Researcher: The target is a helix-turn-helix transcriptional regulator from an unclassified Leucobacter.

Target sequence: MASIRDGLLALLSQGPAYGLLLRNELASRTGREAPLNVGQVYTTLERLLGAGLVSQDRDTADGLPRYVLTEQGREVAEAWLGTPAIDSASPWESMRFQVLLARSLPGVSSDELVQRYRAYWEQRRTSAGESLAEAARELLAAAAIEWLDRVSASSDAGEPVQMTRPPRGRPVSHGLR

Starting minibinder: SIEEVEKAIEFVENLIDYIEYLLEEAKKAYKATDDPKKKAKYKRDQKTYRQDLKQMRGILKALEELLEELKQ

In silico complex, binder last:
Amino acid sequence: MASIRDGLLALLSQGPAYGLLLRNELASRTGREAPLNVGQVYTTLERLLGAGLVSQDRDTADGLPRYVLTEQGREVAEAWLGTPAIDSASPWESMRFQVLLARSLPGVSSDELVQRYRAYWEQRRTSAGESLAEAARELLAAAAIEWLDRVSASSDAGEPVQMTRPPRGRPVSHGLR
Amino acid sequence: SIEEVEKAIEFVENLIDYIEYLLEEAKKAYKATDDPKKKAKYKRDQKTYRQDLKQMRGILKALEELLEELKQ
Repeated sequence: MASIRDGLLALLSQGPAYGLLLRNELASRTGREAPLNVGQVYTTLERLLGAGLVSQDRDTADGLPRYVLTEQGREVAEAWLGTPAIDSASPWESMRFQVLLARSLPGVSSDELVQRYRAYWEQRRTSAGESLAEAARELLAAAAIEWLDRVSASSDAGEPVQMTRPPRGRPVSHGLR
Repeated sequence: SIEEVEKAIEFVENLIDYIEYLLEEAKKAYKATDDPKKKAKYKRDQKTYRQDLKQMRGILKALEELLEELKQ
């Protein structure tokens, strides 16, 4: 299962951001594999806040906080961006999420992550036996390797994360709340 | 506490206002482009924001009911 938590931390490595914009950026950069529930995103951000991985900048004109990585949060984000999620329930889906996100972020290198995933799938491909179950494992691994090779051949540059919220239409009293 | 519920209500109200703004911006963007890929994106955005509003308005109603109960 894809990790919304780690995806949010990775996006915040690019700078402070509003929670709704993070939801939108995560969905767009990972190909919208599933709808992202806004309540789930804010619940996840609250858990990250309680864990000391993010902080809130409440000095905003509209009463909605911006989220900012702490030093500890940055370390977690950087470690995740470089570490294959091979122990997940679905390594194929976790790889797609992680690699697509990492590749989409300017200043983030995905080369080592891709090579480590490729090595993982190569080992699974070459260790497959002759049964139908093993043939299925071999074919999945071969497909993953092919996809990773296409990723490596791509020259697309990452797009900046949108961090600026457009102004709201209604006035907000400065500093009163 | 009553104060915590009141703060949650204010936060949800501010979020609803922002999502309503984004919905209107998505509608404008949809009308302003002839690019089929962008039109499809903006239509999906509108659907997403309408679902978000439904959820947030439901949460707001629940918070308002809780506040009324706490003030009894």

Modeller: All structures and binding effects discussed here are computed predictions, not measurements.

Researcher: What does p.Asp17Arg, in the binder's first helix, do?

Modeller: Predicted affinity is essentially unchanged. Asp17 grazes target Arg168, while arginine rests against target Pro171. Reversing the charge brings a different contact without evident benefit, so the starting design remains the parent, the one on which new mutations are made.

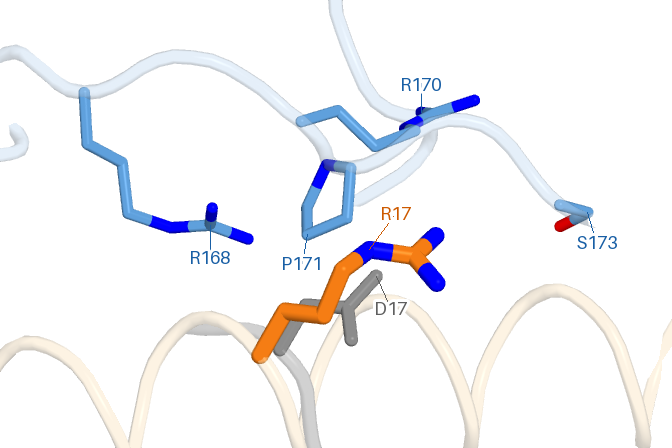
Mutation p.Asp17Arg, with the old side chain gray, the new one orange, and target residues including Arg168 and Pro171 blue. In every panel, a dashed line is a polar contact in that particular model; the text goes by what most predictions agree on, which may be fewer bonds.

Researcher: And p.Glu10Arg, earlier in that helix?

Modeller: The calculation has no real preference. Neither side chain holds a lasting contact with the target, which may explain why the charge matters little in this parent. Glu10 stays.

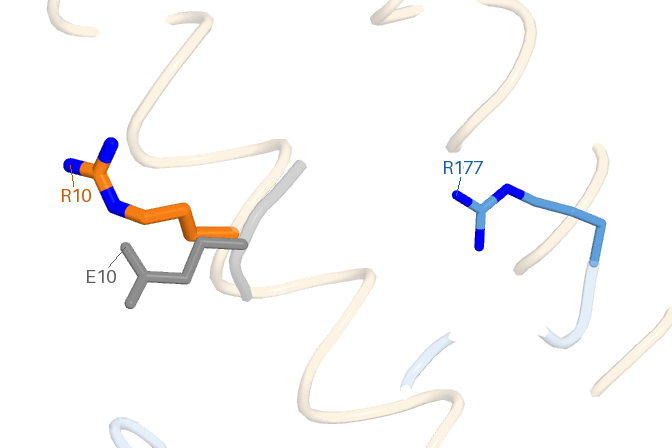
Mutation p.Glu10Arg with target Arg177.

Researcher: What about nearby p.Ala8Lys?

Modeller: Predicted affinity increases, and Lys8 joins the parent. Neither alanine nor lysine steadily touches the target here, so the contacts leave the gain unexplained.

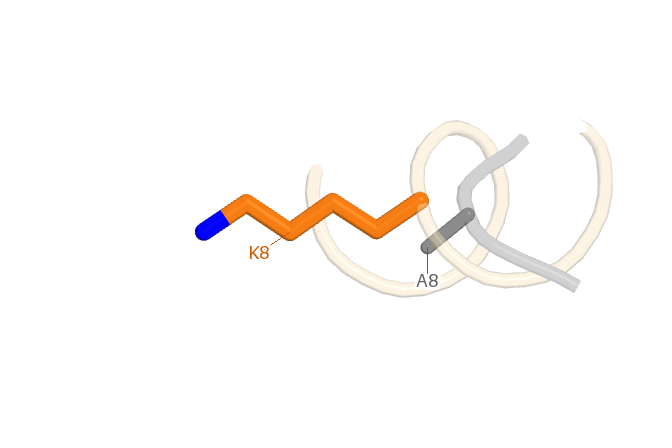
Mutation p.Ala8Lys, with no target residue close enough to draw.

Researcher: How does p.Asn14Asp/p.Tyr18Asp/p.Leu22Asn, all in the first helix, fare?

Modeller: The modelled interaction gets much stronger, and this design becomes the parent. Asn14 lies against target Leu64; Asp14 keeps that contact, adds target Pro65 and forms a salt bridge with target Arg58. The binder's Tyr18 rests on target Leu20, Leu64, Arg165 and Pro166. Asp18 still touches Leu20, but also hydrogen-bonds to the target backbone at Gly19 and Leu20 and pairs with Arg165. Binder position 22 contacts target Leu20 either way.

The binder also shifts. Its Lys8 and Glu10 gain salt bridges to target Glu46 and Arg58, respectively, and its Phe11 leaves target Leu64 and Pro65 for Leu45. Carboxylates plausibly suit this patch of arginines and backbone amides, but no single mutation can take the credit.

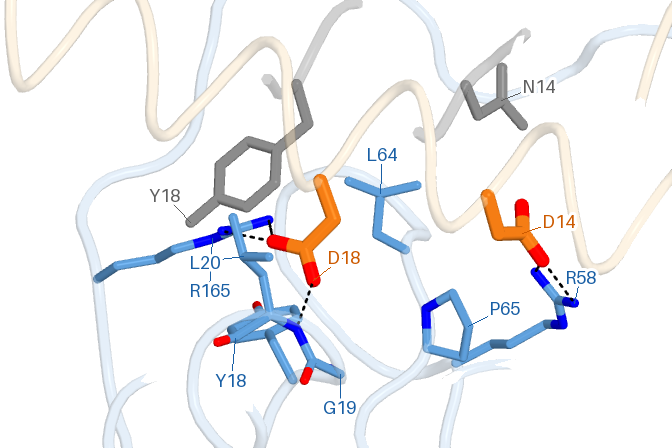
Mutations p.Asn14Asp/p.Tyr18Asp with target Gly19, Leu20, Arg58, Leu64 and Arg165.

Researcher: Does p.Glu20Ala, in the same helix, matter?

Modeller: Predicted affinity holds level, and the parent is kept. Alanine loses only a glancing contact between the binder's Glu20 and target Arg168, which apparently contributes little.

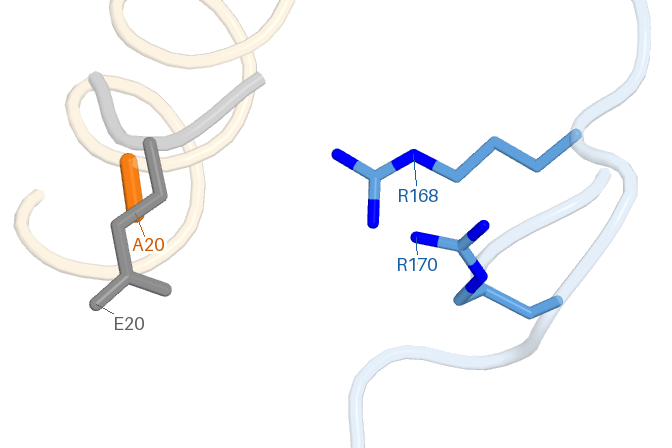
Mutation p.Glu20Ala with target Arg168 and Arg170.

Researcher: What happens with p.Phe11Met in the first helix?

Modeller: It is favored by the calculation and carried forward. Both side chains nestle among target Tyr42, Leu45, Glu46, Leu49 and Tyr67, so the partners alone don't explain the gain. Flexible methionine may fit this largely hydrophobic surface better than a rigid ring.

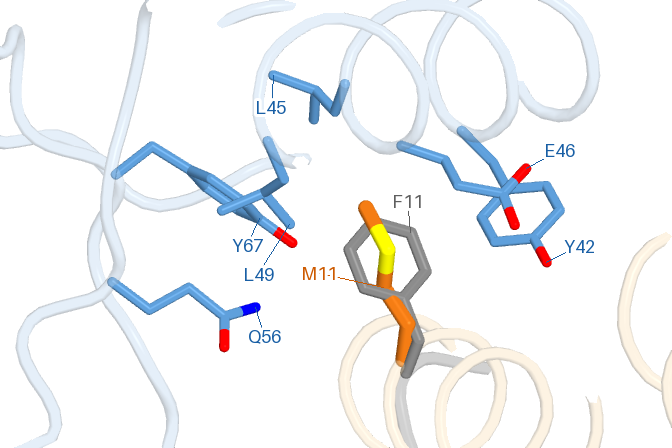
Mutation p.Phe11Met with target Tyr42, Leu45, Glu46, Leu49 and Tyr67.

Researcher: And p.Asp17Glu?

Modeller: The modelled interaction is about as strong as before, so Asp17 stays. Both acids lean on target Leu64, and the extra methylene seems to add nothing useful.

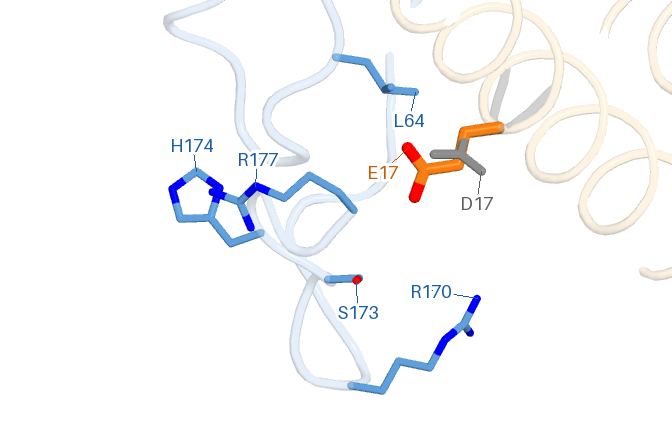
Mutation p.Asp17Glu with target Leu64, Arg170 and Ser173.

Researcher: In the second helix, what does p.Met56Pro do?

Modeller: Predicted affinity decreases, so the parent keeps Met56. Methionine lies against target Val38 and Tyr42, whereas proline makes no stable contact. Binder Leu15 and Asp18 pick up target Tyr42, but Met11 loses target Leu45 and Tyr67, and Lys8 loses its packing against target Glu46. Lost hydrophobic contact is a likely cause, and proline may also distort the helix.

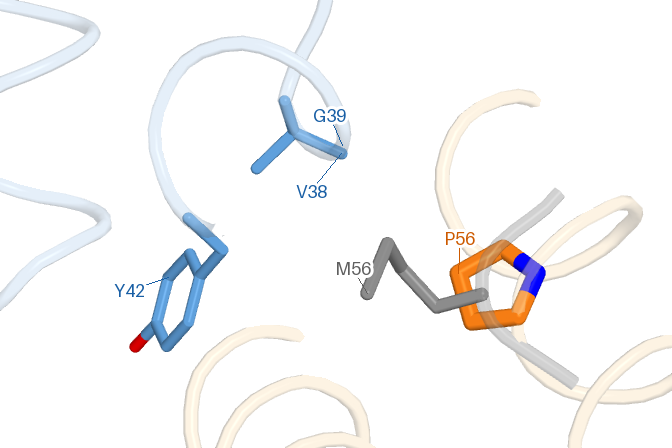
Mutation p.Met56Pro with target Val38, Gly39 and Tyr42.

Researcher: How about p.Ile19Leu/p.Gln55Tyr/p.Met56Phe, spanning both helices?

Modeller: This design is strongly disfavored by the calculation and is set aside. Leu19 touches target Leu20 just as isoleucine does. Tyr55 gives up glutamine's hydrogen bond to target Asn37, and Phe56 keeps target Val38 but loses Tyr42. Although binder Leu15 and Asp18 gain contacts with that tyrosine, Met11 loses target Leu45, Leu49 and Tyr67. The bulky rings may unseat the binder, but the mutations' effects cannot be separated.

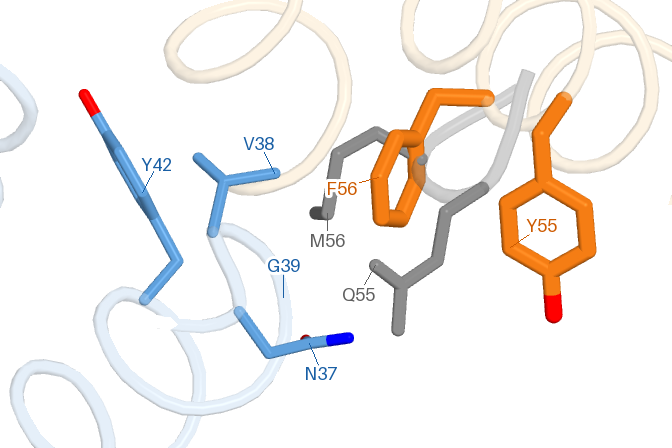
Mutations p.Gln55Tyr/p.Met56Phe with target Asn37, Val38, Gly39 and Tyr42.

Researcher: And p.Ile59Met, further along the second helix?

Modeller: Predicted affinity hardly moves. Isoleucine only brushes target Tyr42, and methionine settles against it, yet the fuller contact brings no clear advantage. Ile59 stays.

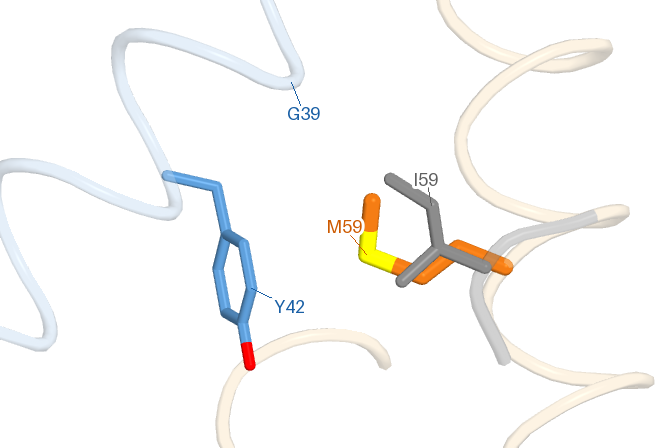
Mutation p.Ile59Met with target Gly39 and Tyr42.

Researcher: What about p.Glu65Ala, toward that helix's end?

Modeller: The calculation rates it level with the parent, which is retained. Neither residue engages the target consistently, so this charge appears dispensable.

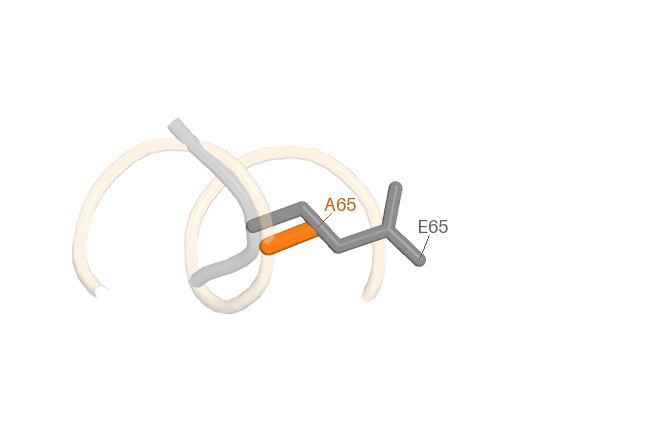
Mutation p.Glu65Ala, with no target residue near enough to show.

Researcher: Back in the first helix, how does p.Glu13Asp/p.Leu15Ser/p.Asp17Lys compare?

Modeller: The modelled interaction is much the same, and the parent stands. Position 13 has no lasting target contact either way. Leu15 touches target Val38, while Ser15 touches Tyr42. Asp17 rests on target Leu64, while Lys17 merely skims Leu64 and Arg168. Binder Val12 and Met56 lose target Tyr42, but Asp18 hydrogen-bonds to it and Met56 gains target Gly39. These exchanges may cancel out.

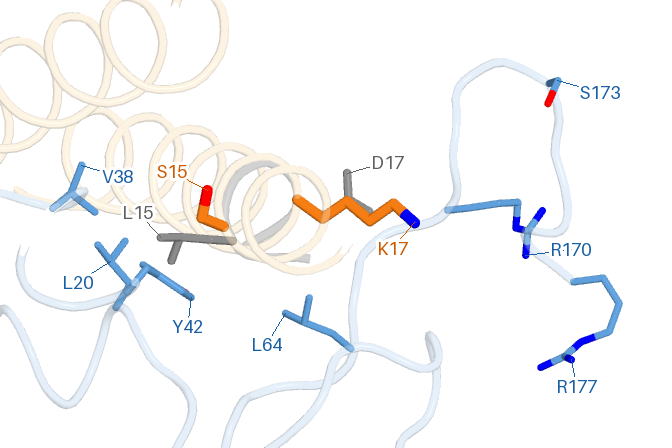
Mutations p.Leu15Ser/p.Asp17Lys with target Val38, Tyr42 and Leu64.

Researcher: What does p.Met11Tyr do?

Modeller: Predicted affinity decreases sharply, so Met11 remains. Of methionine's target partners, tyrosine keeps only Leu49, abandoning Tyr42, Leu45, Glu46 and Tyr67 and reaching Gln56 instead. Since phenylalanine can occupy the original site, the added hydroxyl may be too polar or take too much room there.

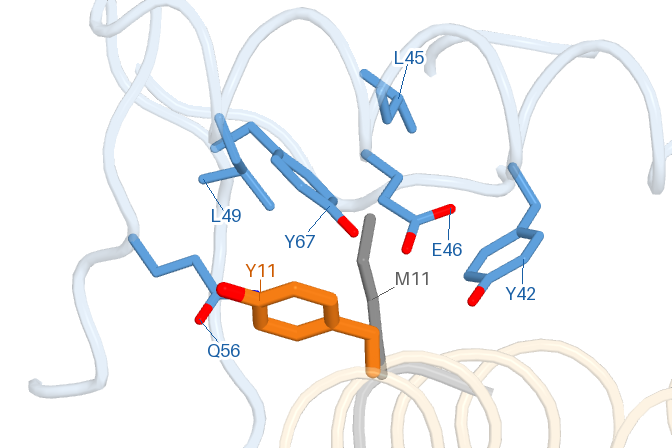
Mutation p.Met11Tyr with target Tyr42, Leu45, Leu49, Gln56 and Tyr67.

Researcher: And p.Glu20Leu?

Modeller: It is neither favored nor disfavored by the calculation. In this parent Glu20 has no steady partner, and leucine just grazes target Val172. Binder Arg57 gains a hydrogen bond to the backbone of target Leu176, without apparent benefit. Glu20 is kept.

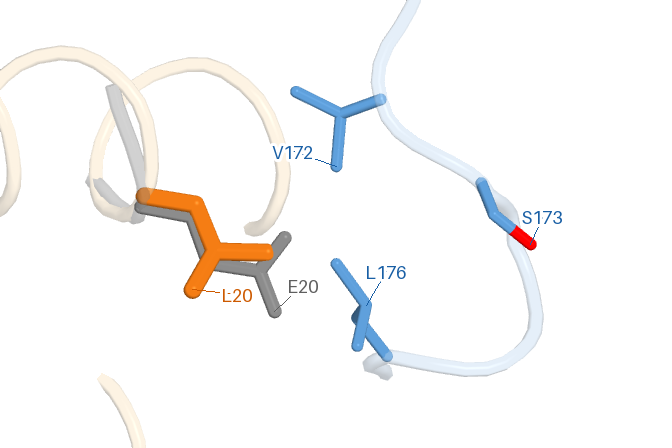
Mutation p.Glu20Leu with target Val172, Ser173 and Leu176.

Researcher: How does p.Asp18Glu fare?

Modeller: Predicted affinity stays about the same, and Asp18 is retained. Glutamate preserves the hydrogen bonds to the target backbone at Gly19 and Leu20, adds another at Leu21, and lies against the target's Tyr18 as well as Leu20. The salt bridge to target Arg165 disappears, as does binder Tyr21's contact with that arginine. Meanwhile binder Asp17 pairs with target Arg170, and binder Leu15 reaches target Leu20. Either acid seems able to grip the backbone, with the new contacts perhaps offsetting the losses.

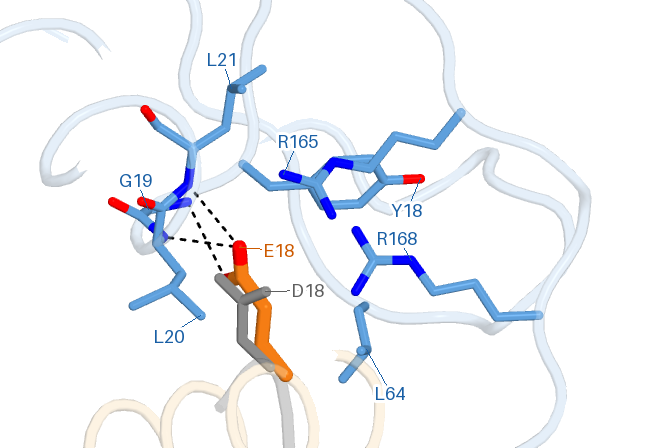
Mutation p.Asp18Glu with target Tyr18, Gly19, Leu20, Leu21 and Arg165.

Researcher: What about p.Met56Asn in the second helix?

Modeller: The modelled interaction gets much weaker, and Met56 stays. Methionine covers target Val38 and Tyr42, but the shorter, polar asparagine scarcely reaches Val38. Binder Leu15 gains target Tyr42, while Met11 loses target Leu45 and Leu49, and Lys8 no longer packs against target Glu46. As with proline, removing methionine seems to loosen the neighboring helix's fit too.

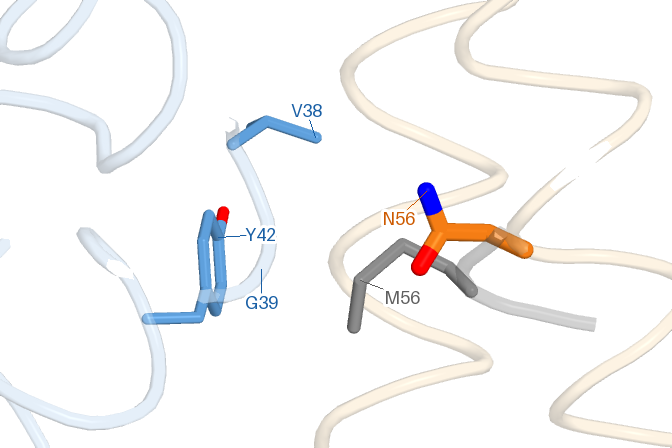
Mutation p.Met56Asn with target Val38, Gly39 and Tyr42.

Researcher: And p.Glu25Ser in the first helix?

Modeller: The calculation finds little difference, leaving the parent in place. Neither side chain maintains a target contact, so there is presumably little to lose.

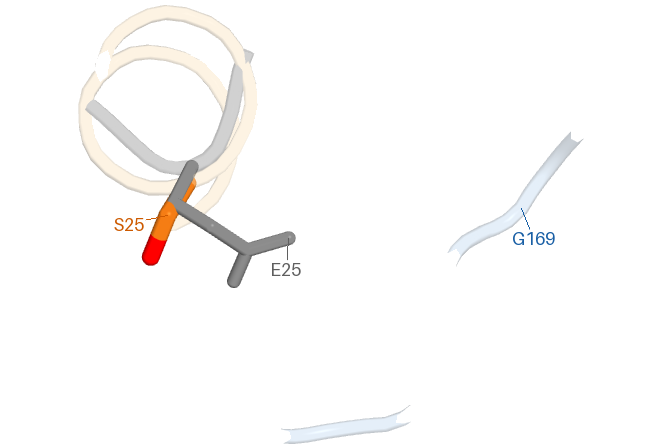
Mutation p.Glu25Ser with target Gly169.

Researcher: What happens with p.Asp18Ala?

Modeller: There is a large decrease in predicted affinity, so Asp18 stays. Alanine still touches target Leu20 but cannot make the hydrogen bonds to the target backbone or the salt bridge to Arg165. Binder Tyr49 loses target Leu20 while Leu15 gains it, and Glu10 adds packing against target Arg58. Since glutamate is tolerated without the Arg165 bridge, the backbone hydrogen bonds are probably the more important loss.

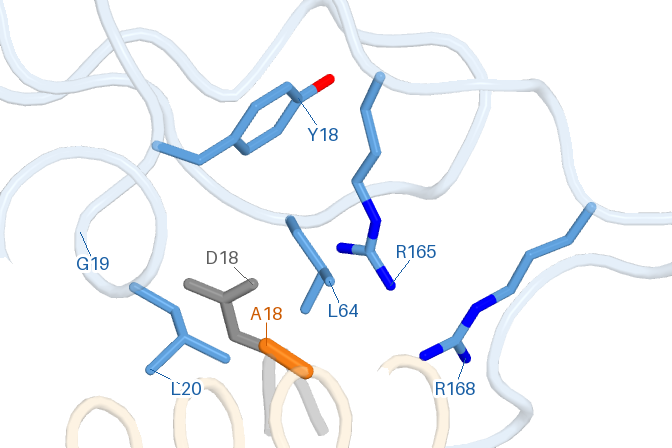
Mutation p.Asp18Ala with target Gly19, Leu20 and Arg165.

Researcher: Which design comes out best overall?

Modeller: The one carrying p.Ala8Lys/p.Phe11Met/p.Asn14Asp/p.Tyr18Asp/p.Leu22Asn. Its predicted affinity is far above the starting design's, and its interface is modelled with confidence.

Final sequence: SIEEVEKKIEMVEDLIDDIEYNLEEAKKAYKATDDPKKKAKYKRDQKTYRQDLKQMRGILKALEELLEELKQ

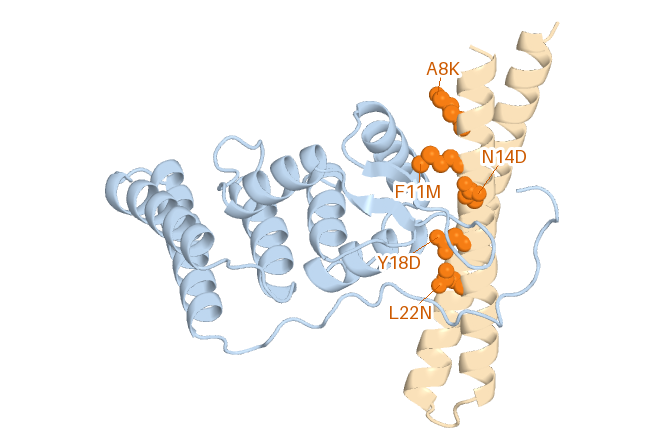
The whole final complex, with the target pale blue, the binder pale orange, and side chains that differ from the start as orange spheres.

Researcher: What does this target want from a binder?

Modeller: The predictions favor an acid at binder position 18, either aspartate or glutamate, accepting hydrogen bonds from the target backbone at Gly19 and Leu20. They also favor flexible, hydrophobic methionine at position 11, among target Tyr42, Leu45, Leu49 and Tyr67, and at position 56, against target Val38 and Tyr42.

Polar contacts surround these anchors in the model, though their individual contributions are not isolated. Binder Glu10 and Asp14 pair with target Arg58, Lys8 with target Glu46, and Asp52 with target Arg23. Binder Tyr49 and Gln55 hydrogen-bond to target Asn24 and Asn37, respectively.

The predictions argue against alanine at binder position 18, tyrosine at 11, proline or asparagine at 56, and the combination p.Ile19Leu/p.Gln55Tyr/p.Met56Phe. The mutations tried at positions 17, 20, 25, 59 and 65 make little predicted difference.